User: The target is the 3-deoxy-D-manno-octulosonate 8-phosphate phosphatase KdsC from Cycloclasticus sp.

Target sequence: MIELGDDFQQRAKDIKCVIFDVDGVLSDGKLFFDLNGQEYKSFHAQDGQGLKLLQQNGIDVAIISGRSSPIVDRRMKSLGINHIYQGQENKIAAFNDLLTKLKLNGNQVAHVGDDLPDLALMTRVRLAIAVNDANPSILPYCQGQTTRQGGHGAAREVCDSILAAQGKLNMAVKLFTDA

Starting minibinder: SAADALGAAVAAIFESDPDGPAEVFIDDDSDEPLELTILGHTVTAPGKSIAELTYDRERDELDVITYDHDDN

The two are predicted to dock like this:
């Protein structure tokens, strides 16, 4: 994790919910062609593991995406993620609905994004994180940037960094060494 | 063919990440069964389904899980 200020660790300690974008964050954002009514997406297995680790440690995970895909719904549900907002032209409305449901405020939320549409949430959360290959124009609003690219371990890096800041990463590792 | 092109695209994804952390999902919104060849493996799935593909390069194994479109 590249810390873009002096307070990344302090902000990461406050996080109760992490909101991920999908395209360019959980996926690499490449356009995939539709073959006879077909769509495909590729995800990183270690990202999925990180999302599970957050939830196992009492940190809610949510998806807010401007696009809509049955693939995203299937993938995220398989990871136990129930806060899925797709087709969101205005991400602020989904953000406010999520915070009401979770009984949280923006000072308890992290957002992981890659492009200008993410600024709506990044300016409203406690911890804004850009993926490594994000549009550079969002970096002034972020407290961290991943060293890994979107769809290639960036989300896992976020998960691990938040858990480490909260002193929960060693306990999460122990769950697998004791299995 | 379109199937050959899709199979080649998915094979390229698995080859670009040789340690195999990629999970590829194909959404088939047609009524026709999905039939592909990926890295020498035949993949079939029903029409109106989502196929989840993972590849174990060390064992040369392609795993396929299918989900019904109407399954939520």
């Amino acid at each position: 994790m590249i810390e873009l200020g002096d307070d990344f660790q302090q902000r990461a300690k406050d996080i109760k919910c992490v909101i991920f974008d999908v395209d360019g964050v959980l996926s690499d954002g490449k356009l995939f062609f539709d073959l006879n009514g077909q769509e495909y997406k590729s995800f990183h297995a270690q990202d999925g593991q990180g999302l599970k680790l957050l939830q196992q440690n009492g940190i809610d995970v949510a998806i807010i995406s401007g696009r809509s895909s049955p693939i995203v719904d299937r993938r995220m549900k398989s990871l136990g993620i129930n806060h899925i907002y797709q087709g969101q032209e205005n991400k602020i409305a989904a953000f406010n609905d999520l915070l009401t449901k979770l009984k949280l405020n923006g000072n308890q939320v992290a957002h992981v994004g890659d492009d200008l549409p993410d600024l709506a949430l990044m300016t409203r959360v406690r911890l804004a994180i850009a993926v490594n290959d994000a549009n550079p124009s969002i970096l002034p609003y972020c407290q961290g940037q991943t060293t890994r690219q979107g769809g290639h371990g960036a989300a896992r890096e976020v998960c691990d960094s938040i858990l480490a800041a909260q002193g929960k990463l060693n306990m999460a590792v122990k769950l697998f060494t004791d299995a | 063919s379109a199937a050959d092109a899709l199979g080649a695209a998915v094979a390229a994804i698995f080859e670009s990440d040789p340690d195999g952390p990629a999970e590829v999902f194909i959404d088939d919104d047609s009524d026709e069964p999905l039939e592909l060849t990926i890295l020498g493996h035949t993949v079939t799935a029903p029409g109106k389904s989502i196929a989840e593909l993972t590849y174990d390069r060390e064992r040369d194994e392609l795993d396929v899980i299918t989900y019904d479109h109407d399954d939520n």

Model: All structures and outcomes here come from computational prediction, and none has been measured.

User: The first step makes two substitutions in the binder, E23R in strand 1 and I50K in strand 4. What happens?

Model: The pair is predicted to be severely damaging. In the starting design, our baseline, E23 forms a salt bridge with target R75, rests against A45 and makes a backbone hydrogen bond with F43. Binder I50 lies against target P70 and R74. The variant has no reliable placement on the target. Both new side chains would bring positive charge near target arginines, so repulsion is plausible, but neither can be blamed alone.

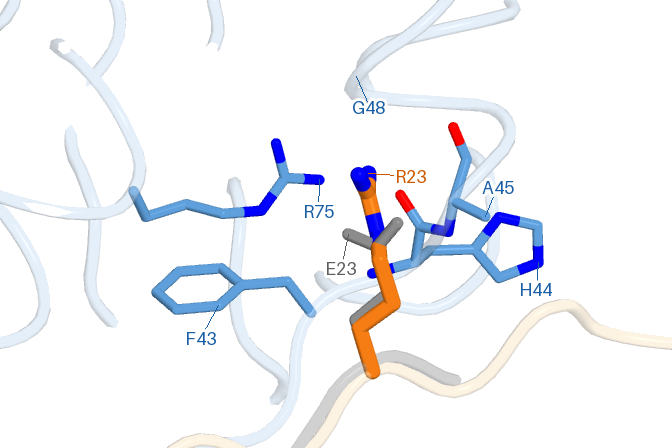
E23R overlaid on the baseline pose near target F43, H44, A45 and R75, with the old side chain gray, the new one orange and target residues blue. In every panel, a dashed line is a polar contact in that particular model; the description keeps to bonds found in a majority of the models.

User: What about E23M with Y67Q, in strand 5?

Model: These are predicted to be tolerated, with no real change, and the baseline stays. M23 gives up the salt bridge but keeps the backbone bond and lies against target A45 and R75. Q67 touches target R74, as the tyrosine does, and adds a hydrogen bond to it. The salt bridge looks dispensable, although one substitution could be compensating for the other.

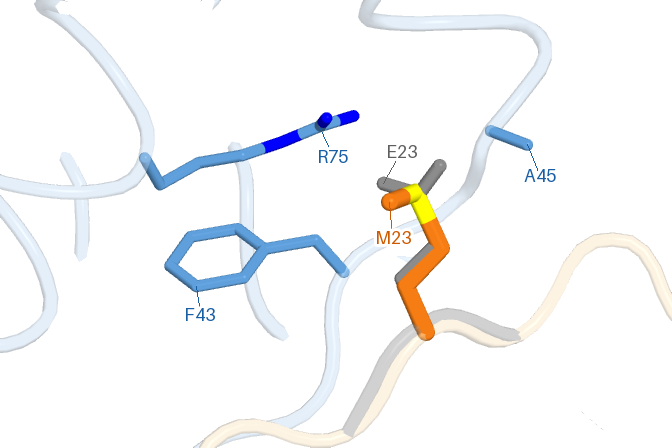
E23M with target F43, A45 and R75.

User: And D29S, in the loop after strand 1?

Model: The prediction is that it is tolerated, without a gain worth keeping. The backbone of D29 hydrogen-bonds to target G37, whereas S29 only brushes that residue. This bond seems to contribute little.

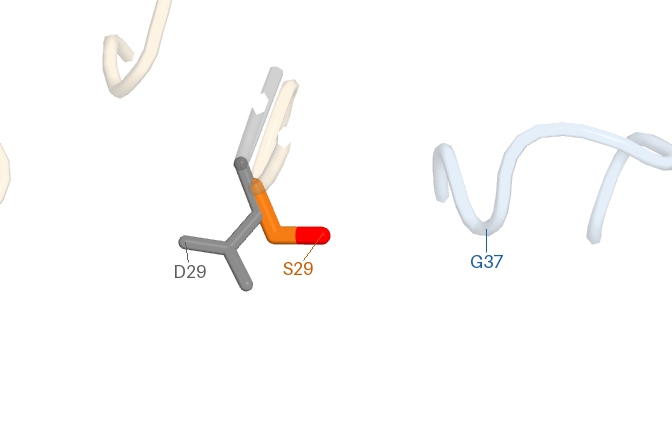
D29S beside target G37.

User: How does E23S fare?

Model: It is predicted to be damaging. Serine retains the backbone bond with target F43 but loses both the salt bridge to R75 and the contact with A45. Methionine preserves that A45 contact, so a small polar side chain may leave too much of this surface uncovered.

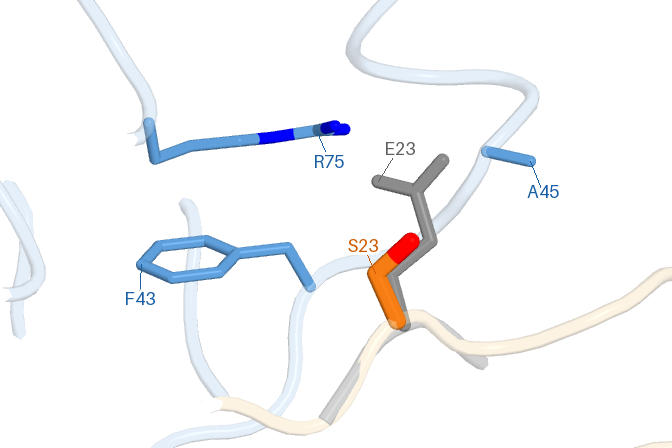
E23S with target F43, A45 and R75.

User: Next is V24F in strand 1, together with D68E in strand 5.

Model: The model finds this combination highly damaging. In the baseline, V24 just grazes target K41 and S42, and D68 has no consistent contact with the target. The variant cannot be positioned with confidence, which those sparse contacts do not explain. A bulky ring might disturb the strand that pairs with the target, but V24F is not tested separately.

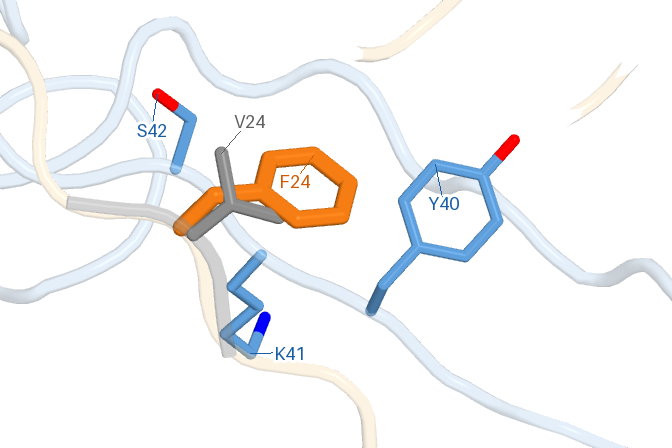
V24F near target Y40, K41 and S42.

User: What does L6Q do in helix 1?

Model: It is predicted to be tolerated, about level with the baseline, and is not adopted. L6 makes hydrophobic contact with target L35 and Y40. Glutamine trades this for a hydrogen bond to target D34, while binder I13 loses touch with target S42. The polar contact may roughly make up for the lost packing.

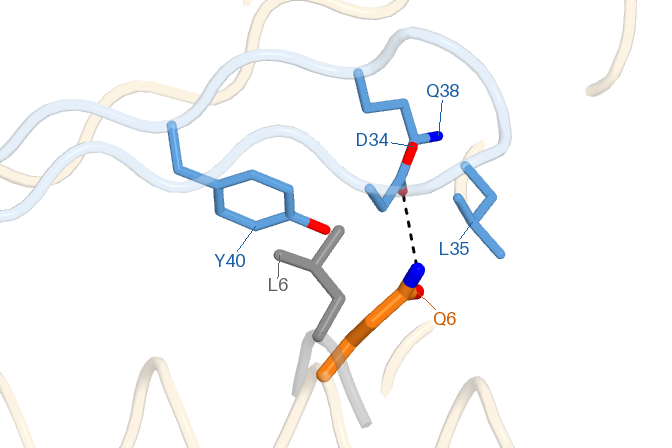
L6Q among target D34, L35, Q38 and Y40.

User: And E23L?

Model: Leucine is expected to be tolerated, leaving the baseline as it is. It keeps the backbone bond to target F43 and the contact with A45, with no salt bridge to R75. Since this is a single substitution, it shows more directly that a nonpolar side chain can stand in for the glutamate.

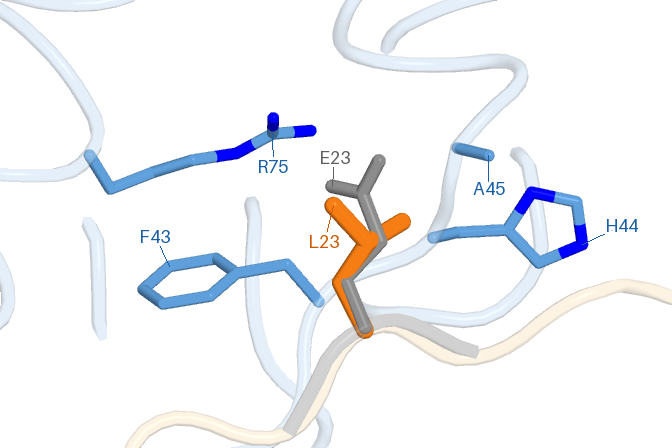
E23L with target F43, H44, A45 and R75.

User: What if position 6 takes a tyrosine, L6Y?

Model: That is predicted to be damaging. Where leucine nestles against target L35 and Y40, the tyrosine variant yields no dependable pose, so its contacts are unknown. With glutamine accepted here, the size and rigidity of the ring are likelier problems than its polar hydroxyl.

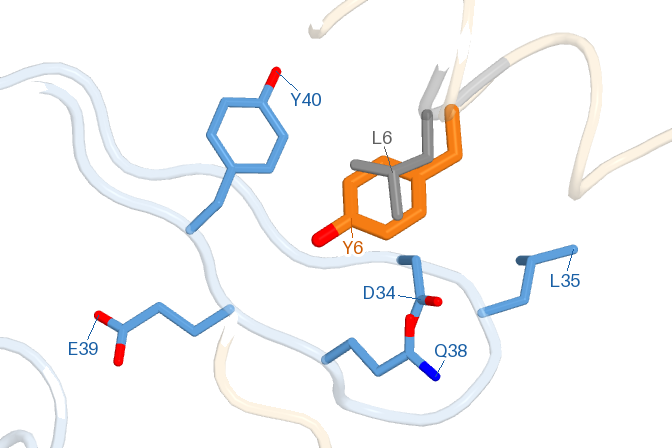
L6Y near target D34, L35, Q38, E39 and Y40.

User: How about E23W?

Model: Tryptophan is predicted to be very damaging. The glutamate's contacts with target F43, A45 and R75 give way to a complex with no trustworthy arrangement. Leucine and methionine both fit, so the large indole may simply need more room than the paired strands allow.

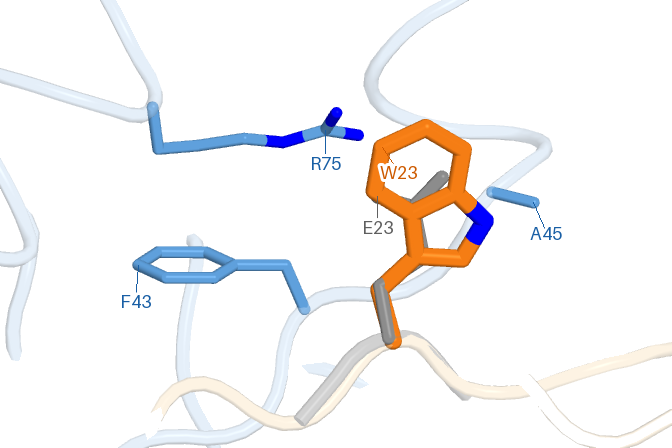
E23W near target F43, A45 and R75.

User: What comes of D17Y, in the loop after helix 1?

Model: It comes out as tolerated in the prediction, with no net benefit, and is set aside. D17 scarcely reaches target H44. Tyrosine lies against H44 and H152 and hydrogen-bonds to S42 and the backbone of G151, while binder I13 loses its contact with target S42. Additional contacts do not necessarily make a better design.

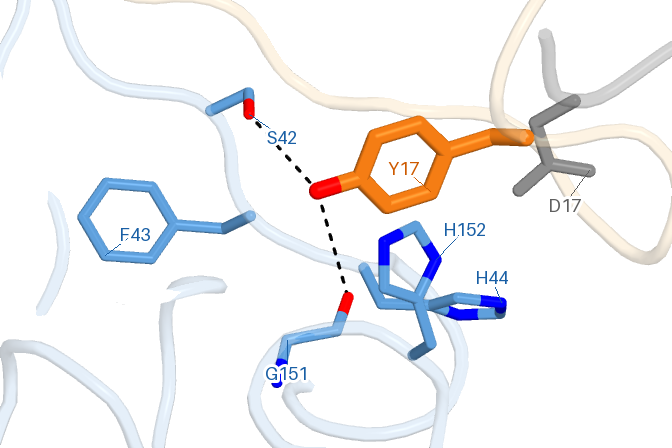
D17Y with target S42, H44, G151 and H152.

User: Now A2S in helix 1, with D28N at the end of strand 1?

Model: Together they are predicted to be advantageous, and both enter the baseline. D28 merely rests against target Q38, whereas N28 hydrogen-bonds to it, and binder L34 now touches Q38 too. Position 2 stays peripheral, grazing target D34 and N36 instead of L35 and N36. An amide can both donate and accept hydrogen bonds, which suits a glutamine partner, but the credit belongs to the pair.

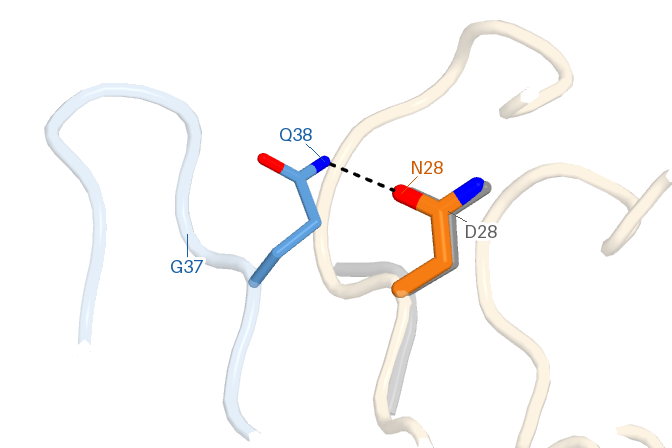
D28N beside target G37 and Q38.

User: On that baseline, what does E23V do?

Model: Valine is predicted to be advantageous and is carried forward. It loses the salt bridge to target R75 while holding the backbone bond with F43 and the contact with A45. Leucine makes those same contacts without a gain, albeit on the earlier baseline, so contacts alone do not explain the result. Valine's branched shape favors β-strands and may steady this one while still covering A45.

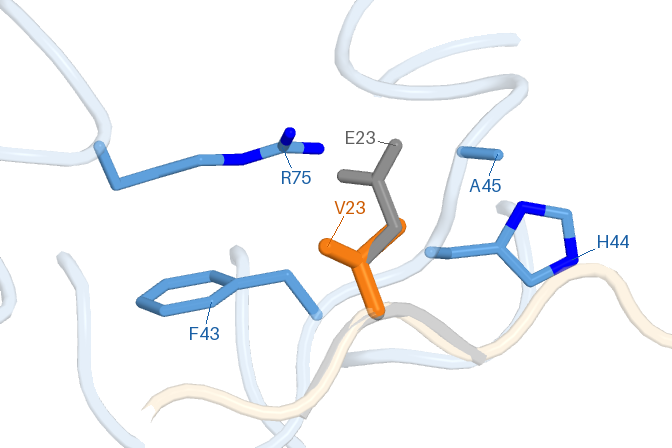
E23V with target F43, H44, A45 and R75.

User: And D27E, further along strand 1?

Model: The predicted effect is damaging. Both residues make a backbone bond with target E39, sit close to its negative charge and touch I71. Glutamate also reaches P70, yet fares worse. The contacts give no clear reason, though the longer side chain might aggravate the repulsion with E39.

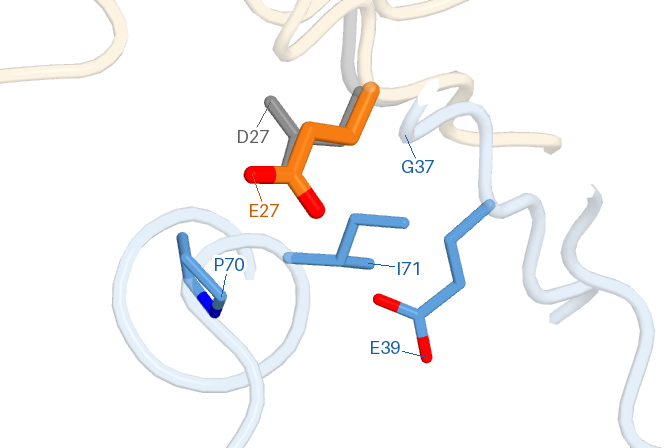
D27E among target G37, E39, P70 and I71.

User: What about P21F, in the loop leading into strand 1?

Model: This substitution is predicted to be advantageous, so it joins the baseline. Proline touches target H44 and makes a backbone bond with A45. Phenylalanine keeps both and extends its packing across A45 and Q46. The larger nonpolar side chain probably covers this end of the site more fully.

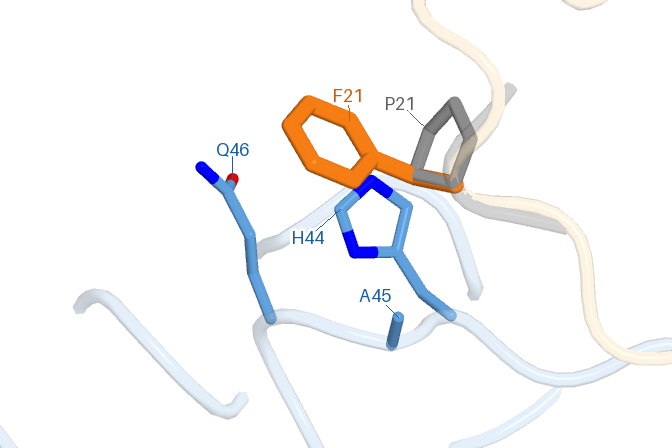
P21F with target H44, A45 and Q46.

User: What happens with F25Q, in the middle of strand 1?

Model: It is predicted to be strongly damaging. F25 sits among target F43, I71, R74 and R75, where an aromatic ring can meet both hydrophobic side chains and the long arms of the arginines. Glutamine keeps the backbone bond with K41 but, of those four, touches only I71. Binder V23 picks up contact with target F43, and binder S2 loses a hydrogen bond that it makes to target N36 in the current baseline. Strand pairing apparently cannot make up for the missing ring.

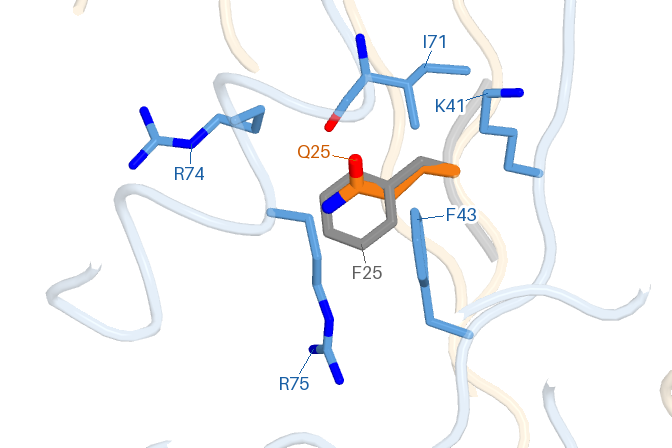
F25Q among target K41, F43, I71, R74 and R75.

User: And F21M with L34V, in the binder's strand 2?

Model: The two are predicted to be tolerated, with little difference, and neither is kept. M21 retains the packing on target H44 and Q46 and the backbone bond with A45, though it no longer packs against A45. V34 touches target Q38 just as leucine does. Position 21 may therefore need nonpolar reach more than an aromatic ring.

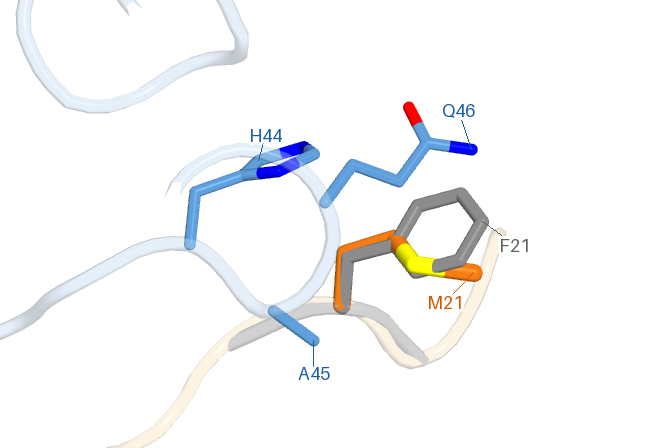
F21M with target H44, A45 and Q46.

User: Which design is best overall?

Model: It is the one carrying A2S, P21F, E23V and D28N, which is predicted to be far better than the start and has a confidently modelled interface.

Final sequence: SSADALGAAVAAIFESDPDGFAVVFIDNDSDEPLELTILGHTVTAPGKSIAELTYDRERDELDVITYDHDDN

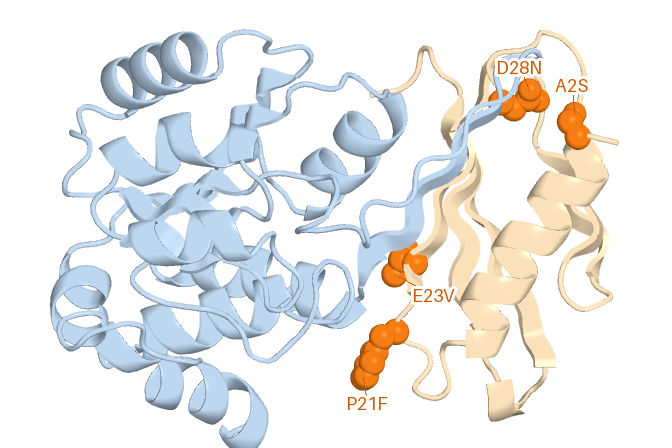
The whole final complex, with the target pale blue, the binder pale orange and the side chains that differ from the start as orange spheres.

User: So what does this target want from a binder?

Model: The predictions favor a binder strand that pairs with the target's, with backbone bonds from binder positions 21, 23, 25 and 27 to target A45, F43, K41 and E39. Along it, they favor phenylalanine at 25 against target F43, I71, R74 and R75, and a modest nonpolar residue at 23, preferably valine, over A45. Position 21 suits a sizeable nonpolar side chain against target H44 and Q46. Asparagine at 28, bonded to target Q38, is favored in combination with serine at 2.

Around the strand, binder L6, A9 and I13 cover target Y40, while binder I50 and Y67 meet target R74. Positions 6, 17 and 29 allow some variation.

The predictions argue against glutamine at 25, serine or tryptophan at 23, tyrosine at 6 and glutamate at 27. They also disfavor positive charges at 23 and 50 together, and V24F with D68E, though each of these is judged only as a pair.